Biochemist: The target is an anti-sigma factor antagonist from Spirochaetota.

Target sequence: MKYVLEEGKGSVTIKIEEELLNTQNSEELKTILNELYIKGNRQIEMDLSRVKATNSSGIGKILFFYKKLSEEGGSLKIKAISKDLKETFKLLRLDKLFNL

Starting minibinder sequence: DEEDEEEEEEFLRLFEFLIVLFLFAREYGDEEVFEIFLESLEDLLEEIEDEEIVEEFIDEFYDLFDGDEELYDDFADIVRRVFREVQRERRRRQ

In silico complex, binder last:
């Protein structure tokens, strides 16, 4: 999976450089997020501005890490999102969960 | 045409996403995600008039429950109950 990590003040941003978040790269995303978590990151931001579509696996991984970080007083935030993916989130009412 | 087929595929994808929300909410006992599931399910079912189509959707995704019959039956019961409420509301508006 193509991605970029950007370290900020008290947070880390993962930018996904794929147009489709499918089952395979969603497993890779889970691995990357676990590594950030193991290193002590609890404030994680996702830039999904290039992601146009996802499937149930992608949504599941995002929700899993949202819950995992929230339970420890951290957060998983969506810093940027494409128009197409945002409409999908809105139809599922996930826009309110992630303040989109 | 191609546009209508894309909308039907989007509809099926949205239903699959609802199953993921349900499974997540049940696994973690997450009331917020469960309420999101119920609201989104109601919105989606407002677009369906035919009960046979609802049953086809329920049957289509049986494999996502990995043989957990109780969880599948719970999901199916909720979908059917919500659809009956949607249909009752339609009849009152007519």
């Amino acid at each position: 999976m193509k991605y970029v990590l950007e370290e900020g003040k008290g947070s880390v941003t993962i930018k996904i450089e794929e147009e489709l978040l499918n089952t395979q790269n969603s497993e890779e995303l889970k691995t990357i997020l676990n590594e950030l978590y193991i290193k002590g990151n609890r404030q994680i931001e996702m830039d999904l501005s290039r992601v146009k579509a996802t499937n149930s696996s992608g949504i599941g991984k995002i929700l899993f890490f949202y819950k995992k970080l929230s339970e420890e007083g951290g957060s998983l935030k969506i810093k940027a999102i494409s128009k197409d993916l945002k409409e999908t989130f809105k139809l599922l009412r996930l826009d309110k969960l992630f303040n989109l | 045409d191609e546009e209508d087929e894309e909308e039907e595929e989007e509809f099926l994808r949205l239903f699959e996403f609802l199953i993921v929300l349900f499974l997540f909410a049940r696994e973690y006992g997450d009331e917020e995600v469960f309420e999101i599931f119920l609201e989104s399910l109601e919105d989606l079912l407002e677009e369906i008039e035919d009960e046979e189509i609802v049953e086809e959707f329920i049957d289509e995704f049986y494999d996502l429950f990995d043989g957990d019959e109780e969880l599948y039956d719970d999901f199916a019961d909720i979908v059917r109950r919500v659809f009956r409420e949607v249909q009752r509301e339609r009849r009152r508006r007519q």

All structures and outcomes here are computed predictions, not assay results.

The first candidate changes binder F to Y at position 17 and F to L at 24 in helix 1, and D to G at 43 in helix 2. On the target, F17 touches T54, N55, S56, I59, T88 and L92, F24 meets L63 and K67, and D43 salt-bridges R93. Does this favour binding or disfavour it?

Structural biologist: Disfavours it, by prediction. No reliable pose emerges. Burying a hydroxyl, shrinking a hydrophobic side chain or losing the salt bridge could each contribute.

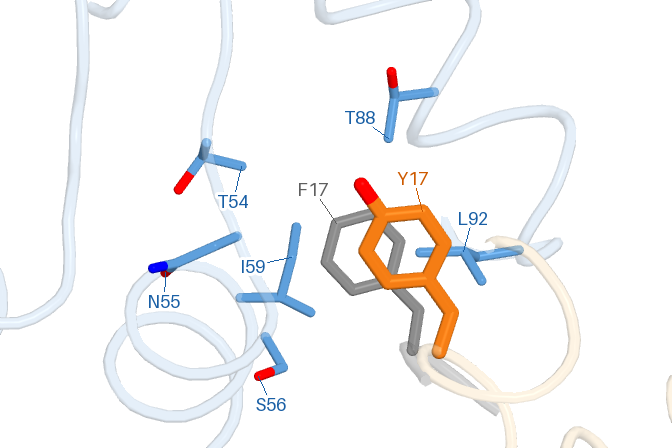
F to Y at position 17 near target I59, T88 and L92, with the old side chain gray, the new one orange and target residues blue. Here and below, any dashes link polar atoms that lie close in one sampled model; only those that persist from model to model count as bonds in the text.

Biochemist: Back on the starting binder, take L to Q at position 14, E to Q at 39 and S to W at 40. In helix 1, L14 touches target L91 and L92; in helix 2, E39 pairs with target R93 and S40 hydrogen-bonds to L92's backbone. Does this strengthen or weaken the complex?

Structural biologist: Weakens it, in the model, leaving placement uncertain. Tryptophan may crowd target L92, while the glutamines sacrifice hydrophobicity and charge.

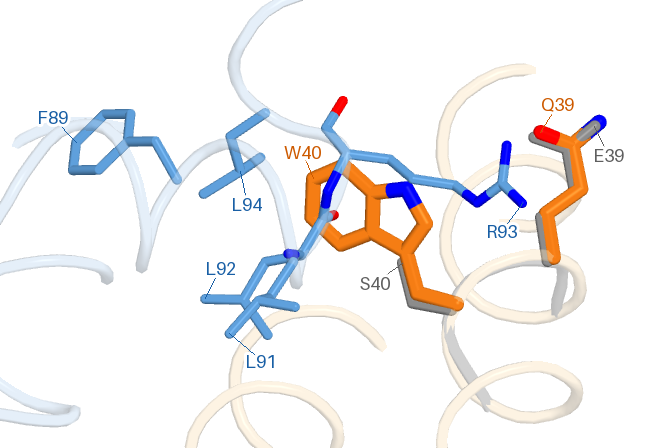
S to W at position 40 and E to Q at 39, overlaid on the earlier pose beside target L92 and R93.

Biochemist: What consequence do E to D at position 16, L to I at 18 and E to W at 39 have? In helix 1, E16 hydrogen-bonds to target S56 and L18 grazes L92; binder E39 pairs with target R93.

Structural biologist: Predicted binding becomes weaker, without a dependable pose. Aspartate may fall short of S56, and tryptophan cannot form a salt bridge.

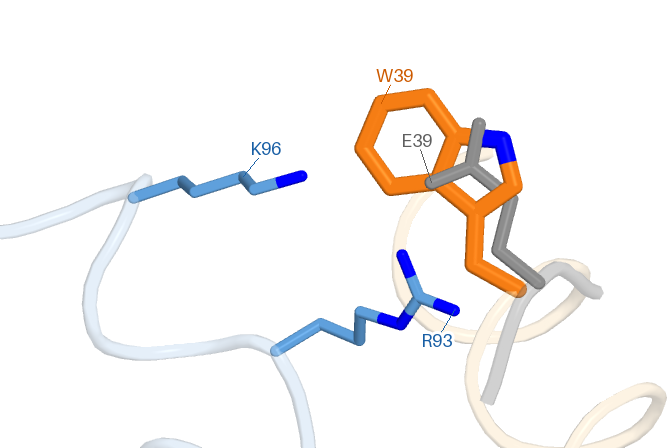
E to W at position 39 beside target R93 and K96.

Biochemist: Is I to L at position 53, a helix 3 site without steady target contact, an upgrade over the running best?

Structural biologist: No, it's a predicted sideways move, so isoleucine stays. Leucine doesn't engage the target either.

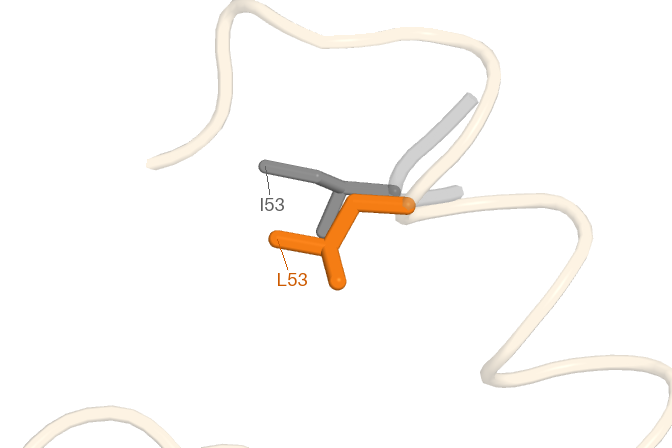
I to L at position 53, with no target residue nearby.

Biochemist: Binder F24 rests against target L63 and K67. Is F to P at position 24 predicted to strengthen or weaken binding?

Structural biologist: Predicted to weaken it, with no clear docking. Proline removes the aromatic surface and probably distorts helix 1.

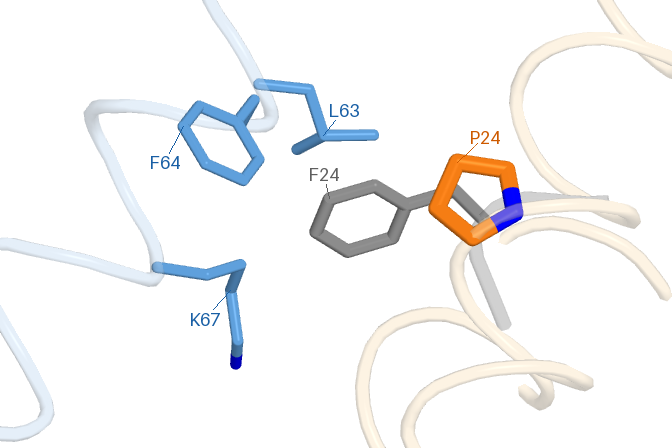
F to P at position 24 near target L63, F64 and K67.

Biochemist: Does E to N at position 16, the hydrogen-bond partner of target S56, favour binding or disfavour it?

Structural biologist: Disfavours it, computationally. The pose is uncertain, but glutamate's reach or charge seems to matter.

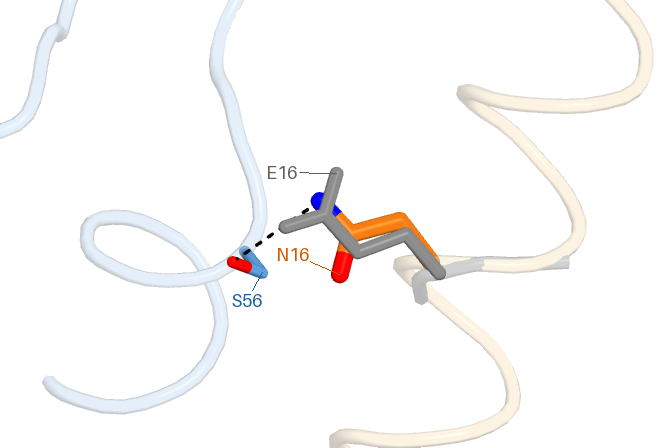
E to N at position 16 beside target S56.

Biochemist: In helix 2, I36 lies against target R93 and L97. Does I to L at position 36 strengthen or weaken the complex?

Structural biologist: Strengthens it, by prediction, giving a new running best. Leucine keeps both contacts and adds target K96, while binder S40 gains a hydrogen bond to target L91's backbone. Branching farther from the backbone may improve the fit, and generally suits helices.

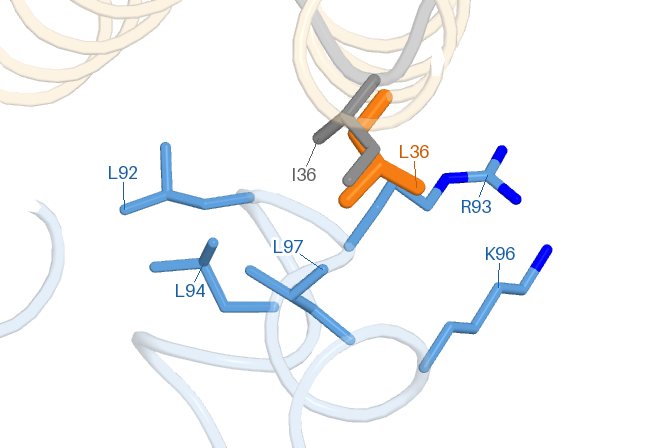
I to L at position 36 near target R93, K96 and L97.

Biochemist: What consequence does V to H at position 20 have? That helix 1 valine sits against target S56.

Structural biologist: Modelled binding becomes much weaker, with no trustworthy placement. The larger, polar ring probably doesn't fit there.

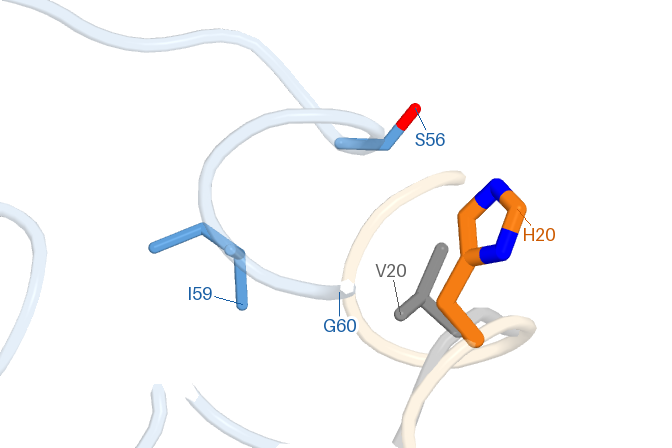
V to H at position 20 near target S56, I59 and G60.

Biochemist: Consider E to A at position 16, E to I at 32 and L to K at 36. Binder E16 bonds to target S56; in helix 2, E32 touches target L97, and L36 meets R93, K96 and L97. Is this an upgrade?

Structural biologist: No, it's a large predicted downgrade, with the pose unresolved. Alanine cannot make that hydrogen bond, and lysine may repel target R93 and K96.

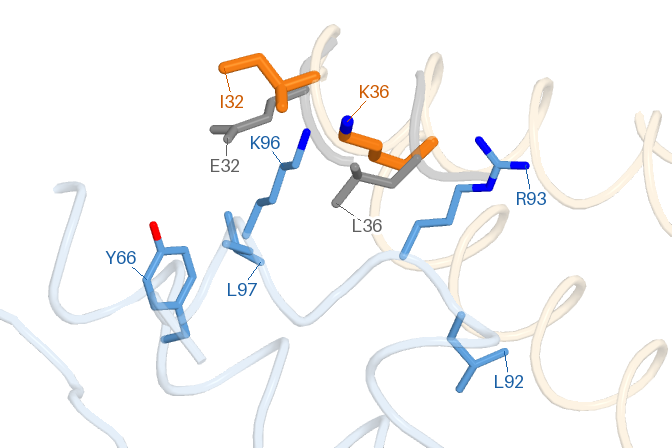
L to K at position 36 and E to I at 32 near target R93, K96 and L97.

Biochemist: Now take R to W at position 13, L to R at 14 and E to D at 32. In helix 1, R13 grazes target T54 and L14 touches L91; binder E32 meets target L97. Is this predicted to strengthen or weaken binding?

Structural biologist: Predicted to weaken it. Tryptophan only skims target T88 and L91, arginine hardly reaches L91, and binder positions 32 and 33 lose target L97. Poorer hydrophobic packing is a plausible cause.

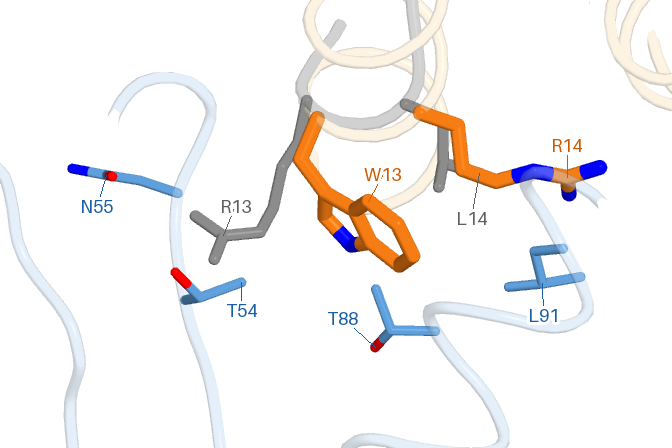
R to W at position 13 and L to R at 14 near target T54, T88 and L91.

Biochemist: Do L to I at position 14, L to Y at 18 and V to A at 20 favour binding or disfavour it? The originals respectively touch target L91, brush L92 and meet S56.

Structural biologist: Disfavour it, in the model, with no convincing pose. Tyrosine may be too bulky, or alanine may leave a gap.

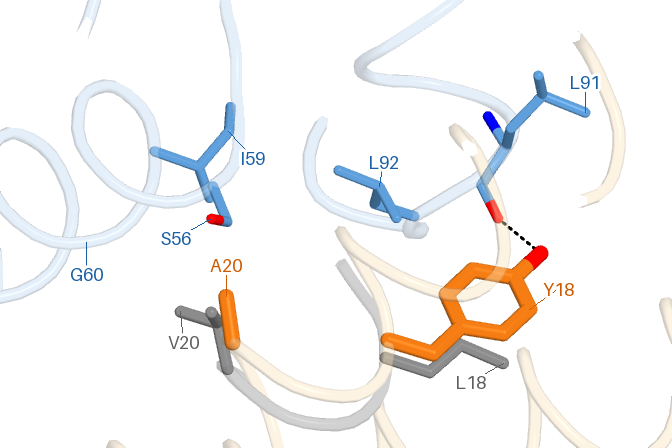
V to A at position 20 and L to Y at 18 near target S56 and L92.

Biochemist: Binder F17 sits among target N55, S56, I59, T88 and L92. Does F to M at position 17 strengthen or weaken the complex?

Structural biologist: Strengthens it greatly, by prediction, and is carried forward. Methionine trades target S56 for T54 and keeps the rest, while binder L21 gains target L63. A flexible chain probably fits this pocket better than a rigid ring.

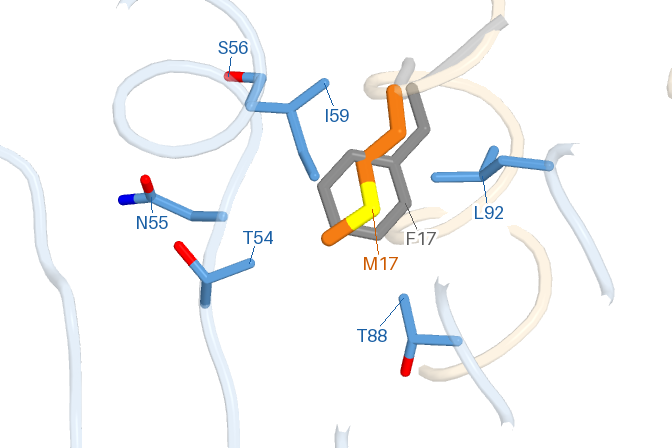
F to M at position 17 among target T54, I59, T88 and L92.

Biochemist: What consequence do Y to N at position 28, E to I at 32 and L to A at 44 have? In helix 1, Y28 touches target K67; in helix 2, E32 now just grazes target L97, and L44 has no steady contact.

Structural biologist: Predicted binding becomes stronger, and all three stay. Asparagine retains K67; the other two make no lasting contact. Binder M17 swaps target T54 for S56, binder L21 swaps target L63 for L92, and binder E39 loses its salt bridge to R93. These shifts don't clearly explain the gain.

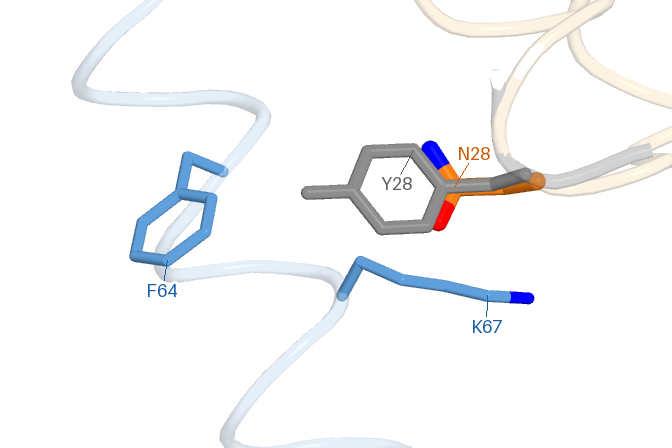
Y to N at position 28 beside target F64 and K67.

Biochemist: Within helix 1, take E to L at position 16, L to Y at 21 and F to L at 24. On the target, E16 bonds to S56, L21 touches L92 and L94, and F24 meets L63 and K67. Is this an upgrade?

Structural biologist: No, it's a steep computed downgrade, lacking a reliable pose. Tyrosine may crowd the target's leucines, while the other changes remove a hydrogen-bonding group and an aromatic ring.

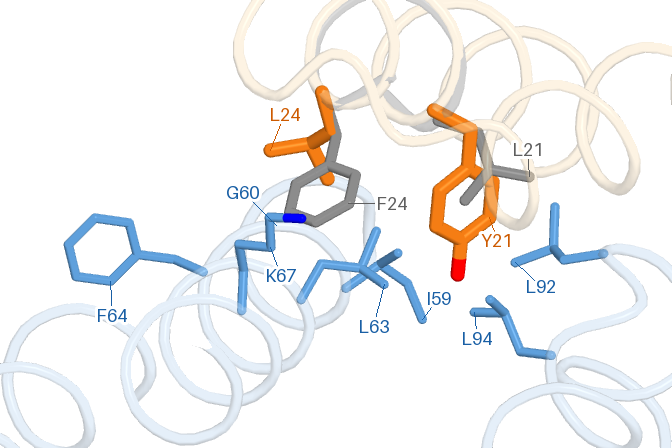
L to Y at position 21 and F to L at 24, overlaid on the earlier pose near target L63, K67 and L94.

Biochemist: Are L to W at position 21, D to Y at 30 and E to W at 39 predicted to strengthen or weaken binding? Binder L21 touches target L92 and L94, loop residue D30 salt-bridges target K67, and binder E39 touches target R93 and pairs with K96.

Structural biologist: Predicted to weaken it sharply. Placement is unclear, but crowding and the loss of both acids are plausible causes.

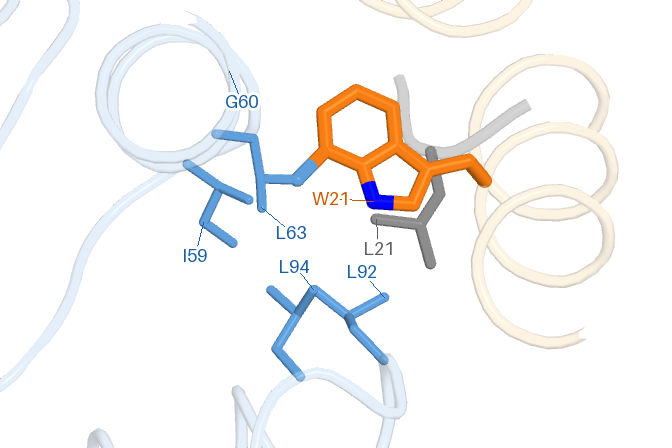
L to W at position 21 near target L63, L92 and L94.

Biochemist: Do S to A at position 40, D to S at 43 and F to L at 57 favour binding or disfavour it? Binder S40 hydrogen-bonds to the target backbone at L91 and L92, D43 pairs with target R93, and F57 in helix 3 lacks steady contact.

Structural biologist: Favour it, by prediction, making a new running best. Alanine rests on target L92 and serine hydrogen-bonds to R93. Binder E39 regains its bridge to R93, and binder R13 reaches target N55. These gains may outweigh the lost bonds, though no single change can be credited.

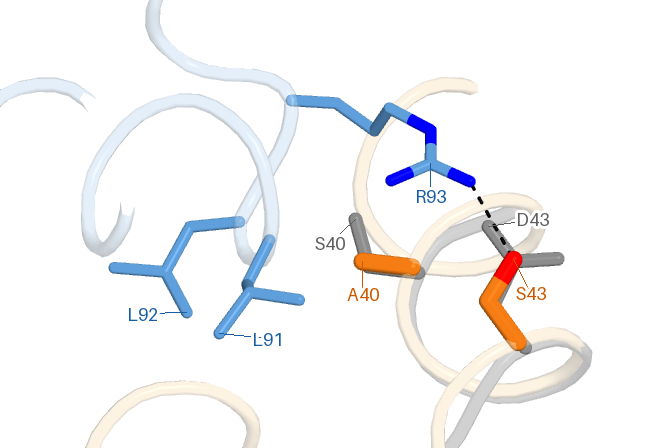
S to A at position 40 and D to S at 43 beside target L91, L92 and R93.

Biochemist: Does D to T at position 4, a helix 1 site off the interface, strengthen or weaken the complex?

Structural biologist: Does neither, in the model, so aspartate stays. Threonine also finds no steady target partner.

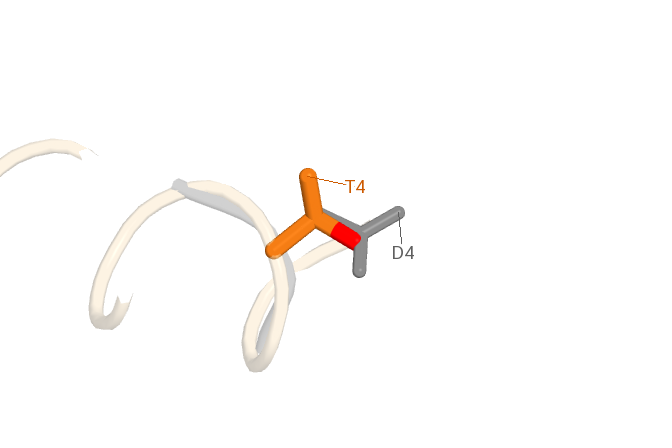
D to T at position 4, with no target residue nearby.

Biochemist: Binder N28 touches target K67. What consequence does N to L at position 28 have?

Structural biologist: Predicted binding becomes weaker. Leucine keeps K67, but binder L21 loses target L92 and L94, and binder V33 loses target L97, suggesting that the helices shift.

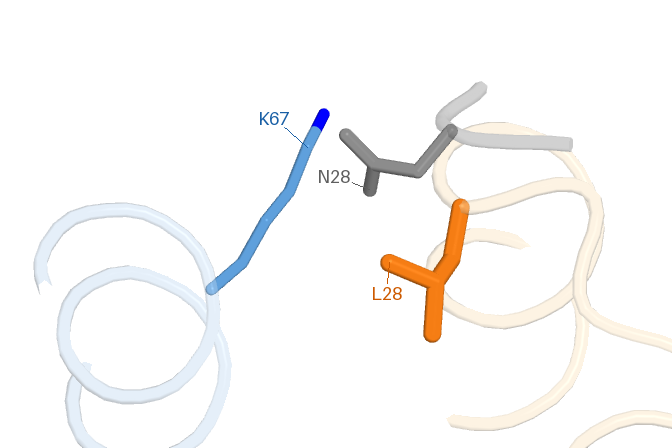
N to L at position 28 beside target K67.

Biochemist: Which design is best overall?

Structural biologist: The one carrying M17, N28, I32, L36, A40, S43, A44 and L57. Its predicted binding is far better than the start's, with a confidently modelled interface.

Its sequence is: DEEDEEEEEEFLRLFEMLIVLFLFARENGDEIVFELFLEALESALEEIEDEEIVEELIDEFYDLFDGDEELYDDFADIVRRVFREVQRERRRRQ

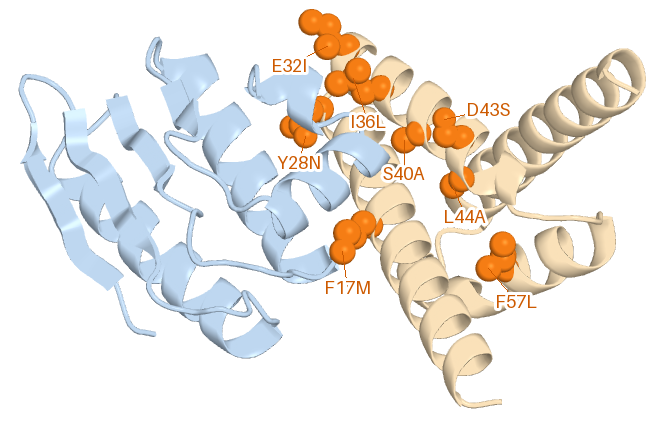
The final complex, with the target pale blue, the binder pale orange and side chains differing from the start as orange spheres.

Biochemist: What does this target want from a binder?

Structural biologist: The predictions favour two helices covering its hydrophobic patch around I59, L63, L92 and L97. Single changes support flexible methionine at binder position 17, leucine at 36, compact valine at 20, glutamate at 16 for target S56, and asparagine over leucine at 28. Binder L14, L18, L21, F24, V33 and small A40 complete the packing. Acidic E39 and polar S43 suit the target's basic edge at R93 and K96, though that evidence comes from combined changes.

The predictions disfavour histidine at 20, proline at 24 and asparagine at 16. Less certainly, since these came with other changes, they argue against bulky aromatics at 18, 21, 39 or 40, polar residues at 14 and a positive charge at 36.